The target is a MIR domain-containing protein from an unclassified Mesorhizobium.

Target sequence: MANFKVETMEGDAVLKSTEVQSNSDVQAAKSAATRPVEPGRAGNGSWLRVTHIASGRTSEFLFA

Starting minibinder sequence: SIADEVVDELKKQGLENFDAFEIIDMAEAMGLSAEDSAATYIKVASLIGGIDTLLGFLIHVKDPDAKKILRKKYDELKRQQ

Predicted complex (target, then binder):
Amino acid sequence: MANFKVETMEGDAVLKSTEVQSNSDVQAAKSAATRPVEPGRAGNGSWLRVTHIASGRTSEFLFA
Amino acid sequence: SIADEVVDELKKQGLENFDAFEIIDMAEAMGLSAEDSAATYIKVASLIGGIDTLLGFLIHVKDPDAKKILRKKYDELKRQQ
């Protein structure tokens, strides 16, 4: 288990931020999202940014 | 197998104490082959978080040979859903 910050993004703006514990960023994104998500980033629009807090590594997720 | 030995050691330490990034970093630091690394990631995923954990390994593993093995396994599991 690790702590992940999950930010709901609109373009480059952070609309919402939450923290979850998970074994992976994929699980963190899915646990924080109310809709299906997959790895990847839209050029504009809504997406999720997941940060592995201990390392600072980030991942991007689209709404499916 | 080497993967079984690695996972057995992780279980002794408490498998829940690890995350996918730490396991990737550990396998790389140990110098595991692509095959042994992928087998380790697949076995860990089967024990914690299933297909979602496997996807977490797949998107972050840099070794293209290990990544290819993981993608094949991921596609197989997706077909079974």

All structures and effects on binding described here are computed predictions, not laboratory measurements.

## Variant 1: V6->I

Binder V6 sits in helix 1 and makes no steady contact with the target. What does the extra methyl group of V6->I do?

Result: The substitution is expected to help, and I6 joins the parent sequence, the best design so far. I6 also stays clear of the target, but binder F21 now rests against target D25. The effect is probably indirect, perhaps through the binder's own packing.

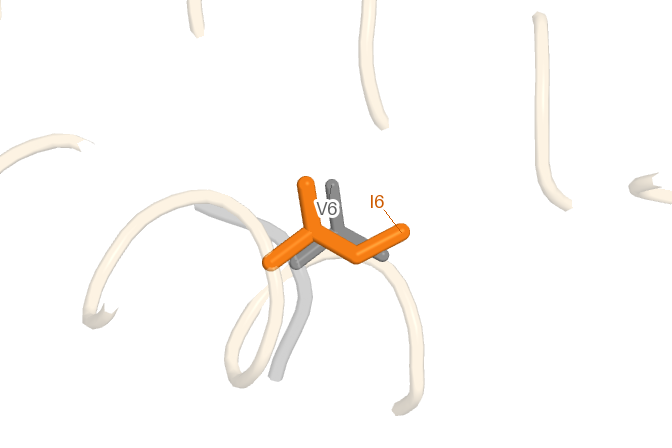
Binder V6->I, with the old side chain gray and the new one orange; target residues, blue in close-ups, are too distant to appear here. Throughout, dashed lines are the polar contacts of just the one model drawn; the description keeps to bonds found in a majority of the models.

## Variant 2: I59->Y

In helix 4, binder I59 leans on target P39. How does the larger, aromatic side chain of I59->Y fare?

Result: Predicted affinity is lower, so the parent sequence is unchanged. Y59 keeps the P39 contact and hydrogen bonds to the backbone of target E60, while binder T53 engages target S24. Binder D19, however, stops packing against target H52, which suggests that fitting the ring disturbs another part of the interface.

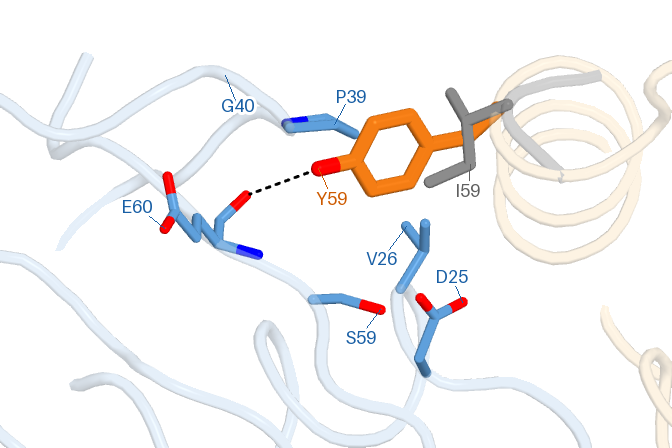
Binder I59->Y near target P39, G40, S59 and E60.

## Variant 3: A66->V

Binder A66, in helix 5, has no lasting contact with the target. Does A66->V matter?

Result: The variant underperforms in silico and is dropped. V66 gains no target contact, so the interface offers no explanation. Valine's branched side chain may simply suit a helix less well than alanine does.

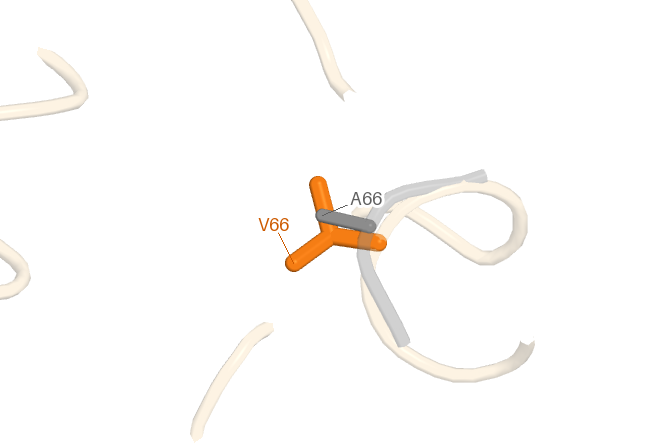
Binder A66->V, with no target residue close enough to draw.

## Variant 4: F21->T

From helix 2, binder F21 nestles against target F4, D25, H52 and R57. What happens when F21->T swaps the ring for a small polar group?

Result: The modelled interface deteriorates sharply, and F21 stays. The variant cannot be placed on the target with confidence. A broad ring can cover aromatic neighbours and the flat end of an arginine, and threonine is probably too small for that job.

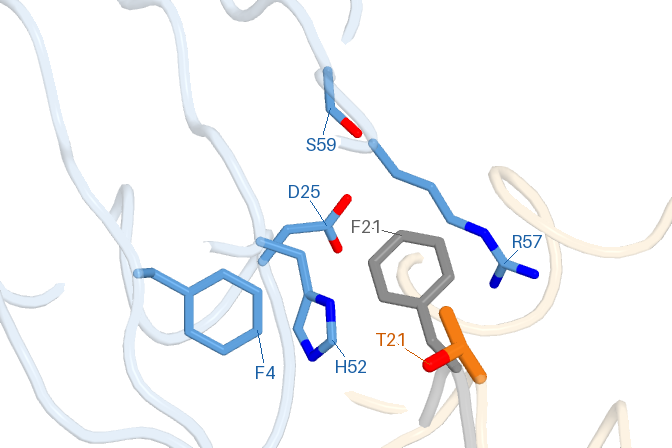
Binder F21->T among target F4, D25, H52 and R57.

## Variant 5: R71->Q

Binder R71 lies in helix 5 without a steady partner on the target. What comes of removing its charge with R71->Q?

Result: Predicted affinity is about the same, and the parent sequence keeps R71. Glutamine finds no partner either, so this charge seems to matter little.

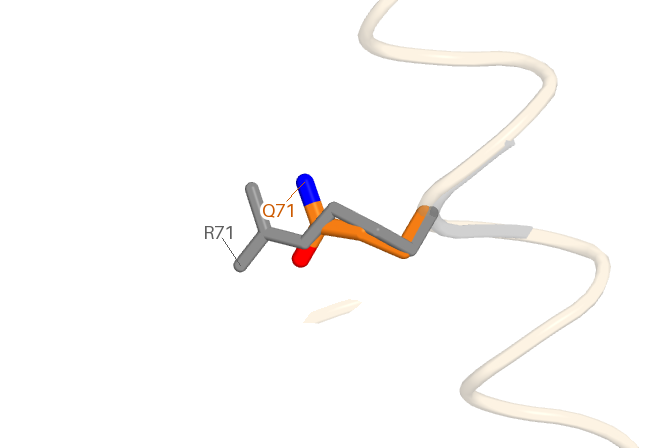
Binder R71->Q, with no target residue in drawing range.

## Variant 6: N17->Q

The binder's loop residue N17 only grazes target M1. Does lengthening it by one carbon, N17->Q, change anything?

Result: The substitution is expected to be neutral and is not kept. Q17 still just brushes M1. Elsewhere, binder T53 picks up packing and a hydrogen bond with target S24, to no evident benefit.

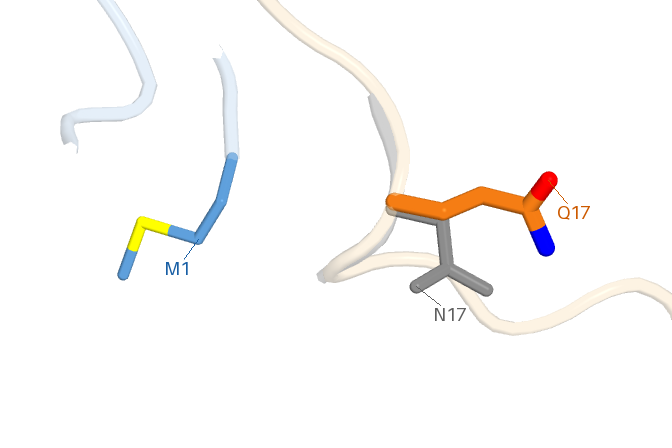
Binder N17->Q beside target M1.

## Variant 7: G49->D

Binder G49 sits in a loop, in faint contact with target Q27. What does G49->D do by adding a charged side chain?

Result: Predicted affinity is far lower, and glycine is retained. No reliable bound arrangement emerges, so there are no new contacts to inspect. The loop may need a backbone shape that glycine adopts easily, or it may lack room for a carboxylate.

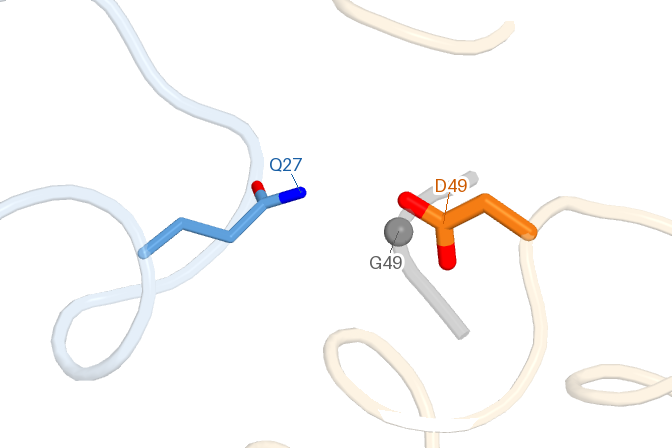
Binder G49->D near target Q27, with the variant laid onto the parent's pose.

## Variant 8: G56->S

Binder G56, in helix 4, lightly touches target D25 and V26. What follows when G56->S puts a hydroxyl there?

Result: The modelled interface improves greatly, and S56 enters the parent sequence. The serine hydrogen bonds to target D25, although binder H60 stops packing against that residue. A small donor plausibly fills the gap left by glycine and gives the target's carboxylate a partner.

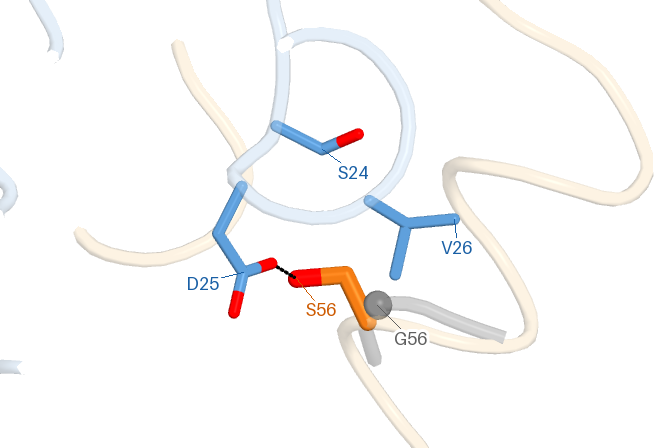
Binder G56->S facing target S24, D25 and V26.

## Variant 9: E16->N

The binder's loop residue E16 shares a backbone-to-backbone hydrogen bond with target M1. How does the shorter, uncharged side chain of E16->N compare?

Result: The two are about level in silico, and E16 remains. N16 makes the same bond, as one might expect of a contact that uses only main-chain atoms.

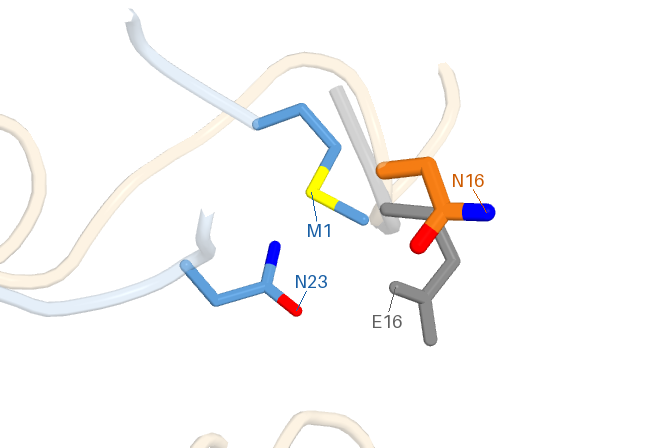
Binder E16->N near target M1 and N23.

## Variant 10: F21->P

Binder F21 lies against target F4, D25, H52 and R57. What does proline's compact ring do in helix 2, with F21->P?

Result: This is expected to hurt badly and is rejected. P21 reaches only R57, and binder F18 loses its backbone hydrogen bonds to target M1 and N23. New contacts, including a salt bridge from binder D19 to target R57, do not compensate. As with threonine, losing the aromatic surface is the likely cause, and proline may also distort the nearby loop.

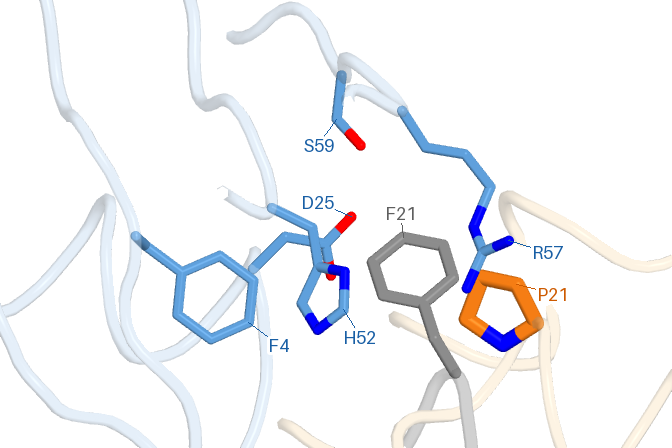
Binder F21->P among target F4, D25, H52 and R57.

## Variant 11: I59->Y

Binder I59 still rests on target P39, and helix 4 now carries S56. How does I59->Y fare in this setting?

Result: The variant outperforms the parent sequence in silico, and Y59 is carried forward. The tyrosine again contacts target P39 and hydrogen bonds to the E60 backbone, but now it also meets target F61. Binder S56 and H60 gain packing against target V26 and D25, respectively, and binder E16 adds a backbone hydrogen bond to target N23.

Only S56 distinguishes this sequence from variant 2, so the tyrosine's value depends on that neighbour. The serine may seat the helix where the ring fits better.

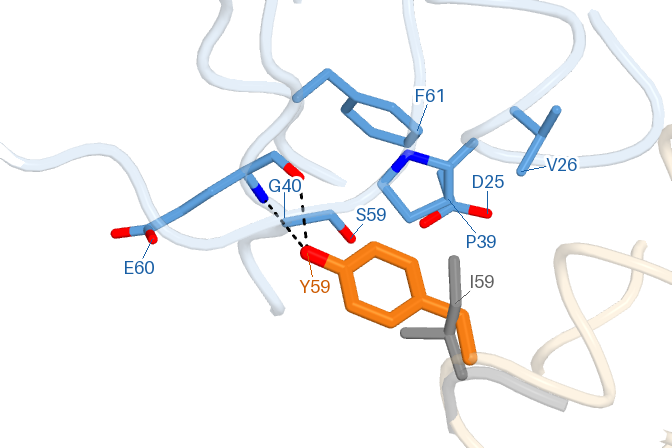
Binder I59->Y near target V26, P39, E60 and F61.

## Variant 12: D19->H

Binder D19, in the loop before helix 2, sits against target A2, N23 and H52 and hydrogen bonds to H52. What is the effect of an imidazole ring, D19->H?

Result: Predicted affinity is much lower, so D19 stays. H19 contacts target F4, D25 and H52 but lacks the hydrogen bond to H52. Backbone bonds also vanish, from binder E16 and F18 to target N23 and from F18 to target M1. The ring appears to pull the loop out of position.

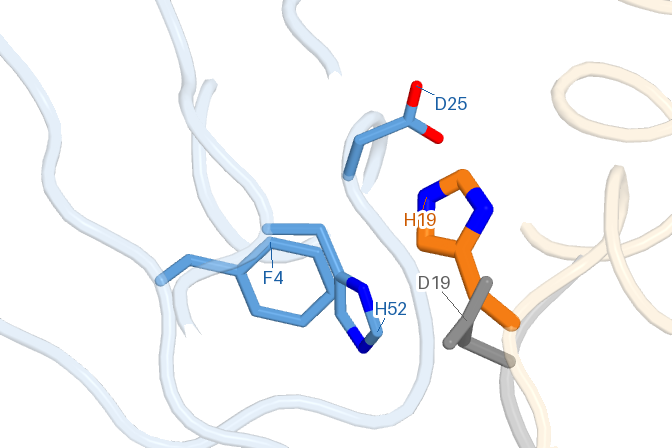
Binder D19->H near target F4, D25 and H52, with the old binder laid onto the new pose.

## Variant 13: T53->V

In helix 4, binder T53 skims target S24. Does trading its hydroxyl for a methyl, T53->V, make a difference?

Result: Predicted affinity hardly moves, and T53 is kept. V53 makes only glancing contact with target N23, S24 and Q27. Binder S56 gains hydrogen bonds to target S24 and the V26 backbone, while binder F18 loses its bond to target M1, and these changes may cancel out.

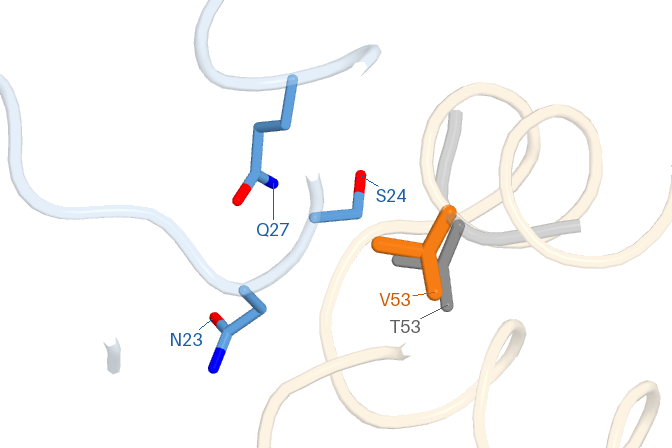
Binder T53->V beside target N23, S24 and Q27.

## Variant 14: D19->Y

Binder D19 touches target A2 and N23 and hydrogen bonds to target H52. What does D19->Y do with a larger ring tipped by a hydroxyl?

Result: It underperforms by a wide margin in silico and is discarded. Y19 lies against target F4, S24, D25 and H52 and hydrogen bonds to D25. Yet the H52 bond disappears, along with the same backbone bonds lost with histidine. Both rings seem to win new contacts at the cost of the loop's alignment.

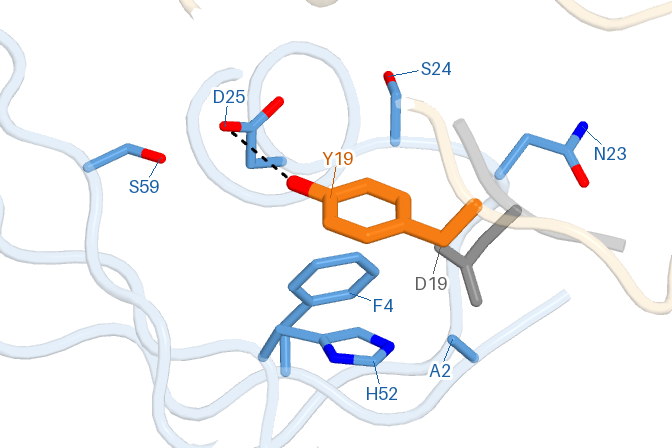
Binder D19->Y among target A2, F4, N23, S24, D25 and H52.

## Variant 15: Y74->K

Binder Y74, in helix 5, has no persistent target contact. What happens when Y74->K makes it flexible and positively charged?

Result: The modelled interface deteriorates markedly, and Y74 is retained. K74 makes no steady contact either, but helix 4 loses several: binder L55 with target P39, binder S56 with target V26, and the hydrogen bond from binder Y59 to target E60. Y74 may brace that helix from within the binder.

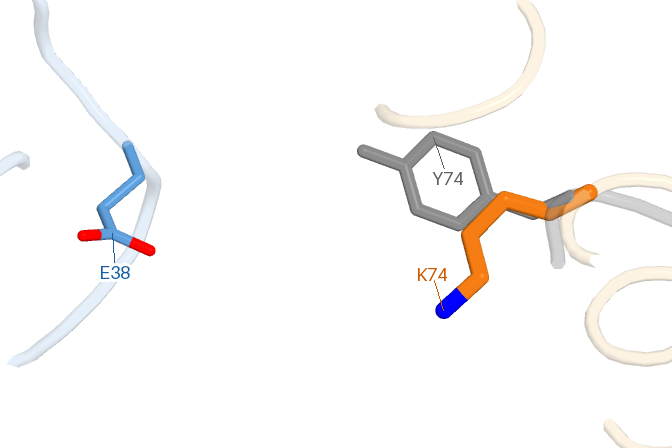
Binder Y74->K near target E38.

## Variant 16: Y74->N

With binder Y74 still lacking a steady target partner, how does the short, neutral amide of Y74->N fare?

Result: This too is expected to hurt greatly and is not adopted. N74 does not engage the target, and binder Y59 loses its bond to target E60 and its packing against target F61. Since charged and neutral replacements both disturb Y59, the missing ring is the likelier cause.

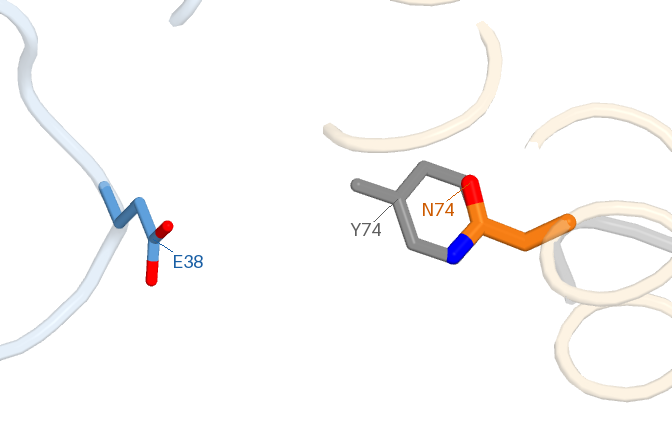
Binder Y74->N near target E38.

## Variant 17: S56->T

Binder S56 hydrogen bonds to target D25 and tucks against target V26. What does S56->T do by keeping the hydroxyl and adding a methyl?

Result: Predicted affinity falls steeply, and serine stays. T56 still bonds to D25 but presses on target S24 instead of V26. Binder A20 loses its contact with S24, and binder E16 and F18 lose their backbone bonds to target N23. The site probably has room for serine but not for a branch.

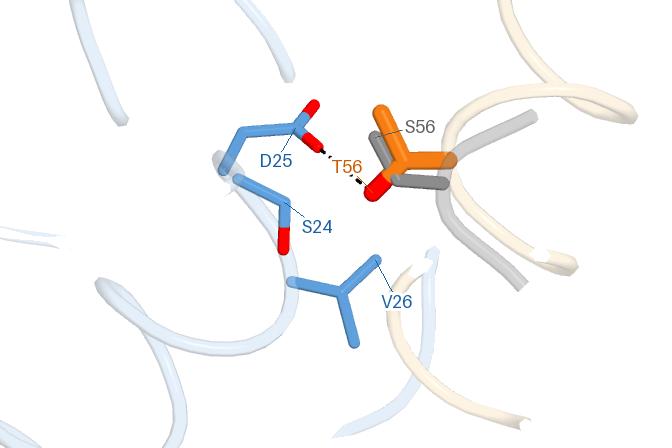
Binder S56->T facing target S24, D25 and V26.

## What this target wants

The best design is variant 11, which carries V6->I/G56->S/I59->Y and far outperforms the start in silico, with a confidently predicted interface.

Final sequence: SIADEIVDELKKQGLENFDAFEIIDMAEAMGLSAEDSAATYIKVASLIGGIDTLLSFLYHVKDPDAKKILRKKYDELKRQQ

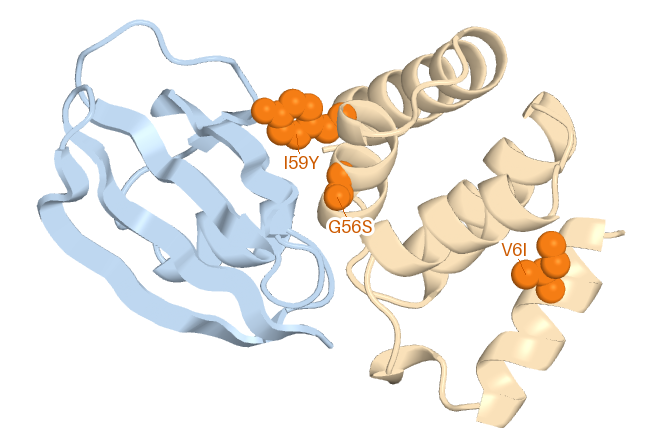
The final complex, with the target pale blue, the binder pale orange and the side chains from V6->I/G56->S/I59->Y as orange spheres.

The predictions favor a binder that holds the target in two neighbouring places. In the first, the backbones of binder E16, F18 and A20 hydrogen bond to the patch formed by target M1 and N23. A short aspartate at binder position 19 bonds to target H52, an aromatic ring at 21 covers target F4, D25, H52 and R57, and binder D25 forms a salt bridge with R57. Binder I48 also rests on target N23.

In the second, helix 4 offers hydrogen bonds to target D25 from a small, unbranched S56 and from H60. Binder D52 pairs with target K30, and the hydrophobic L55 covers target V26 and P39. With S56 present, tyrosine is favored at binder position 59, where it spans target P39, E60 and F61.

The predictions disfavor bulky rings at binder position 19, loss of the aromatic at 21, aspartate at 49 and threonine at 56. They also favor binder I6, A66 and Y74 over the alternatives tried, even though none steadily touches the target, probably because they support the fold that presents the interface.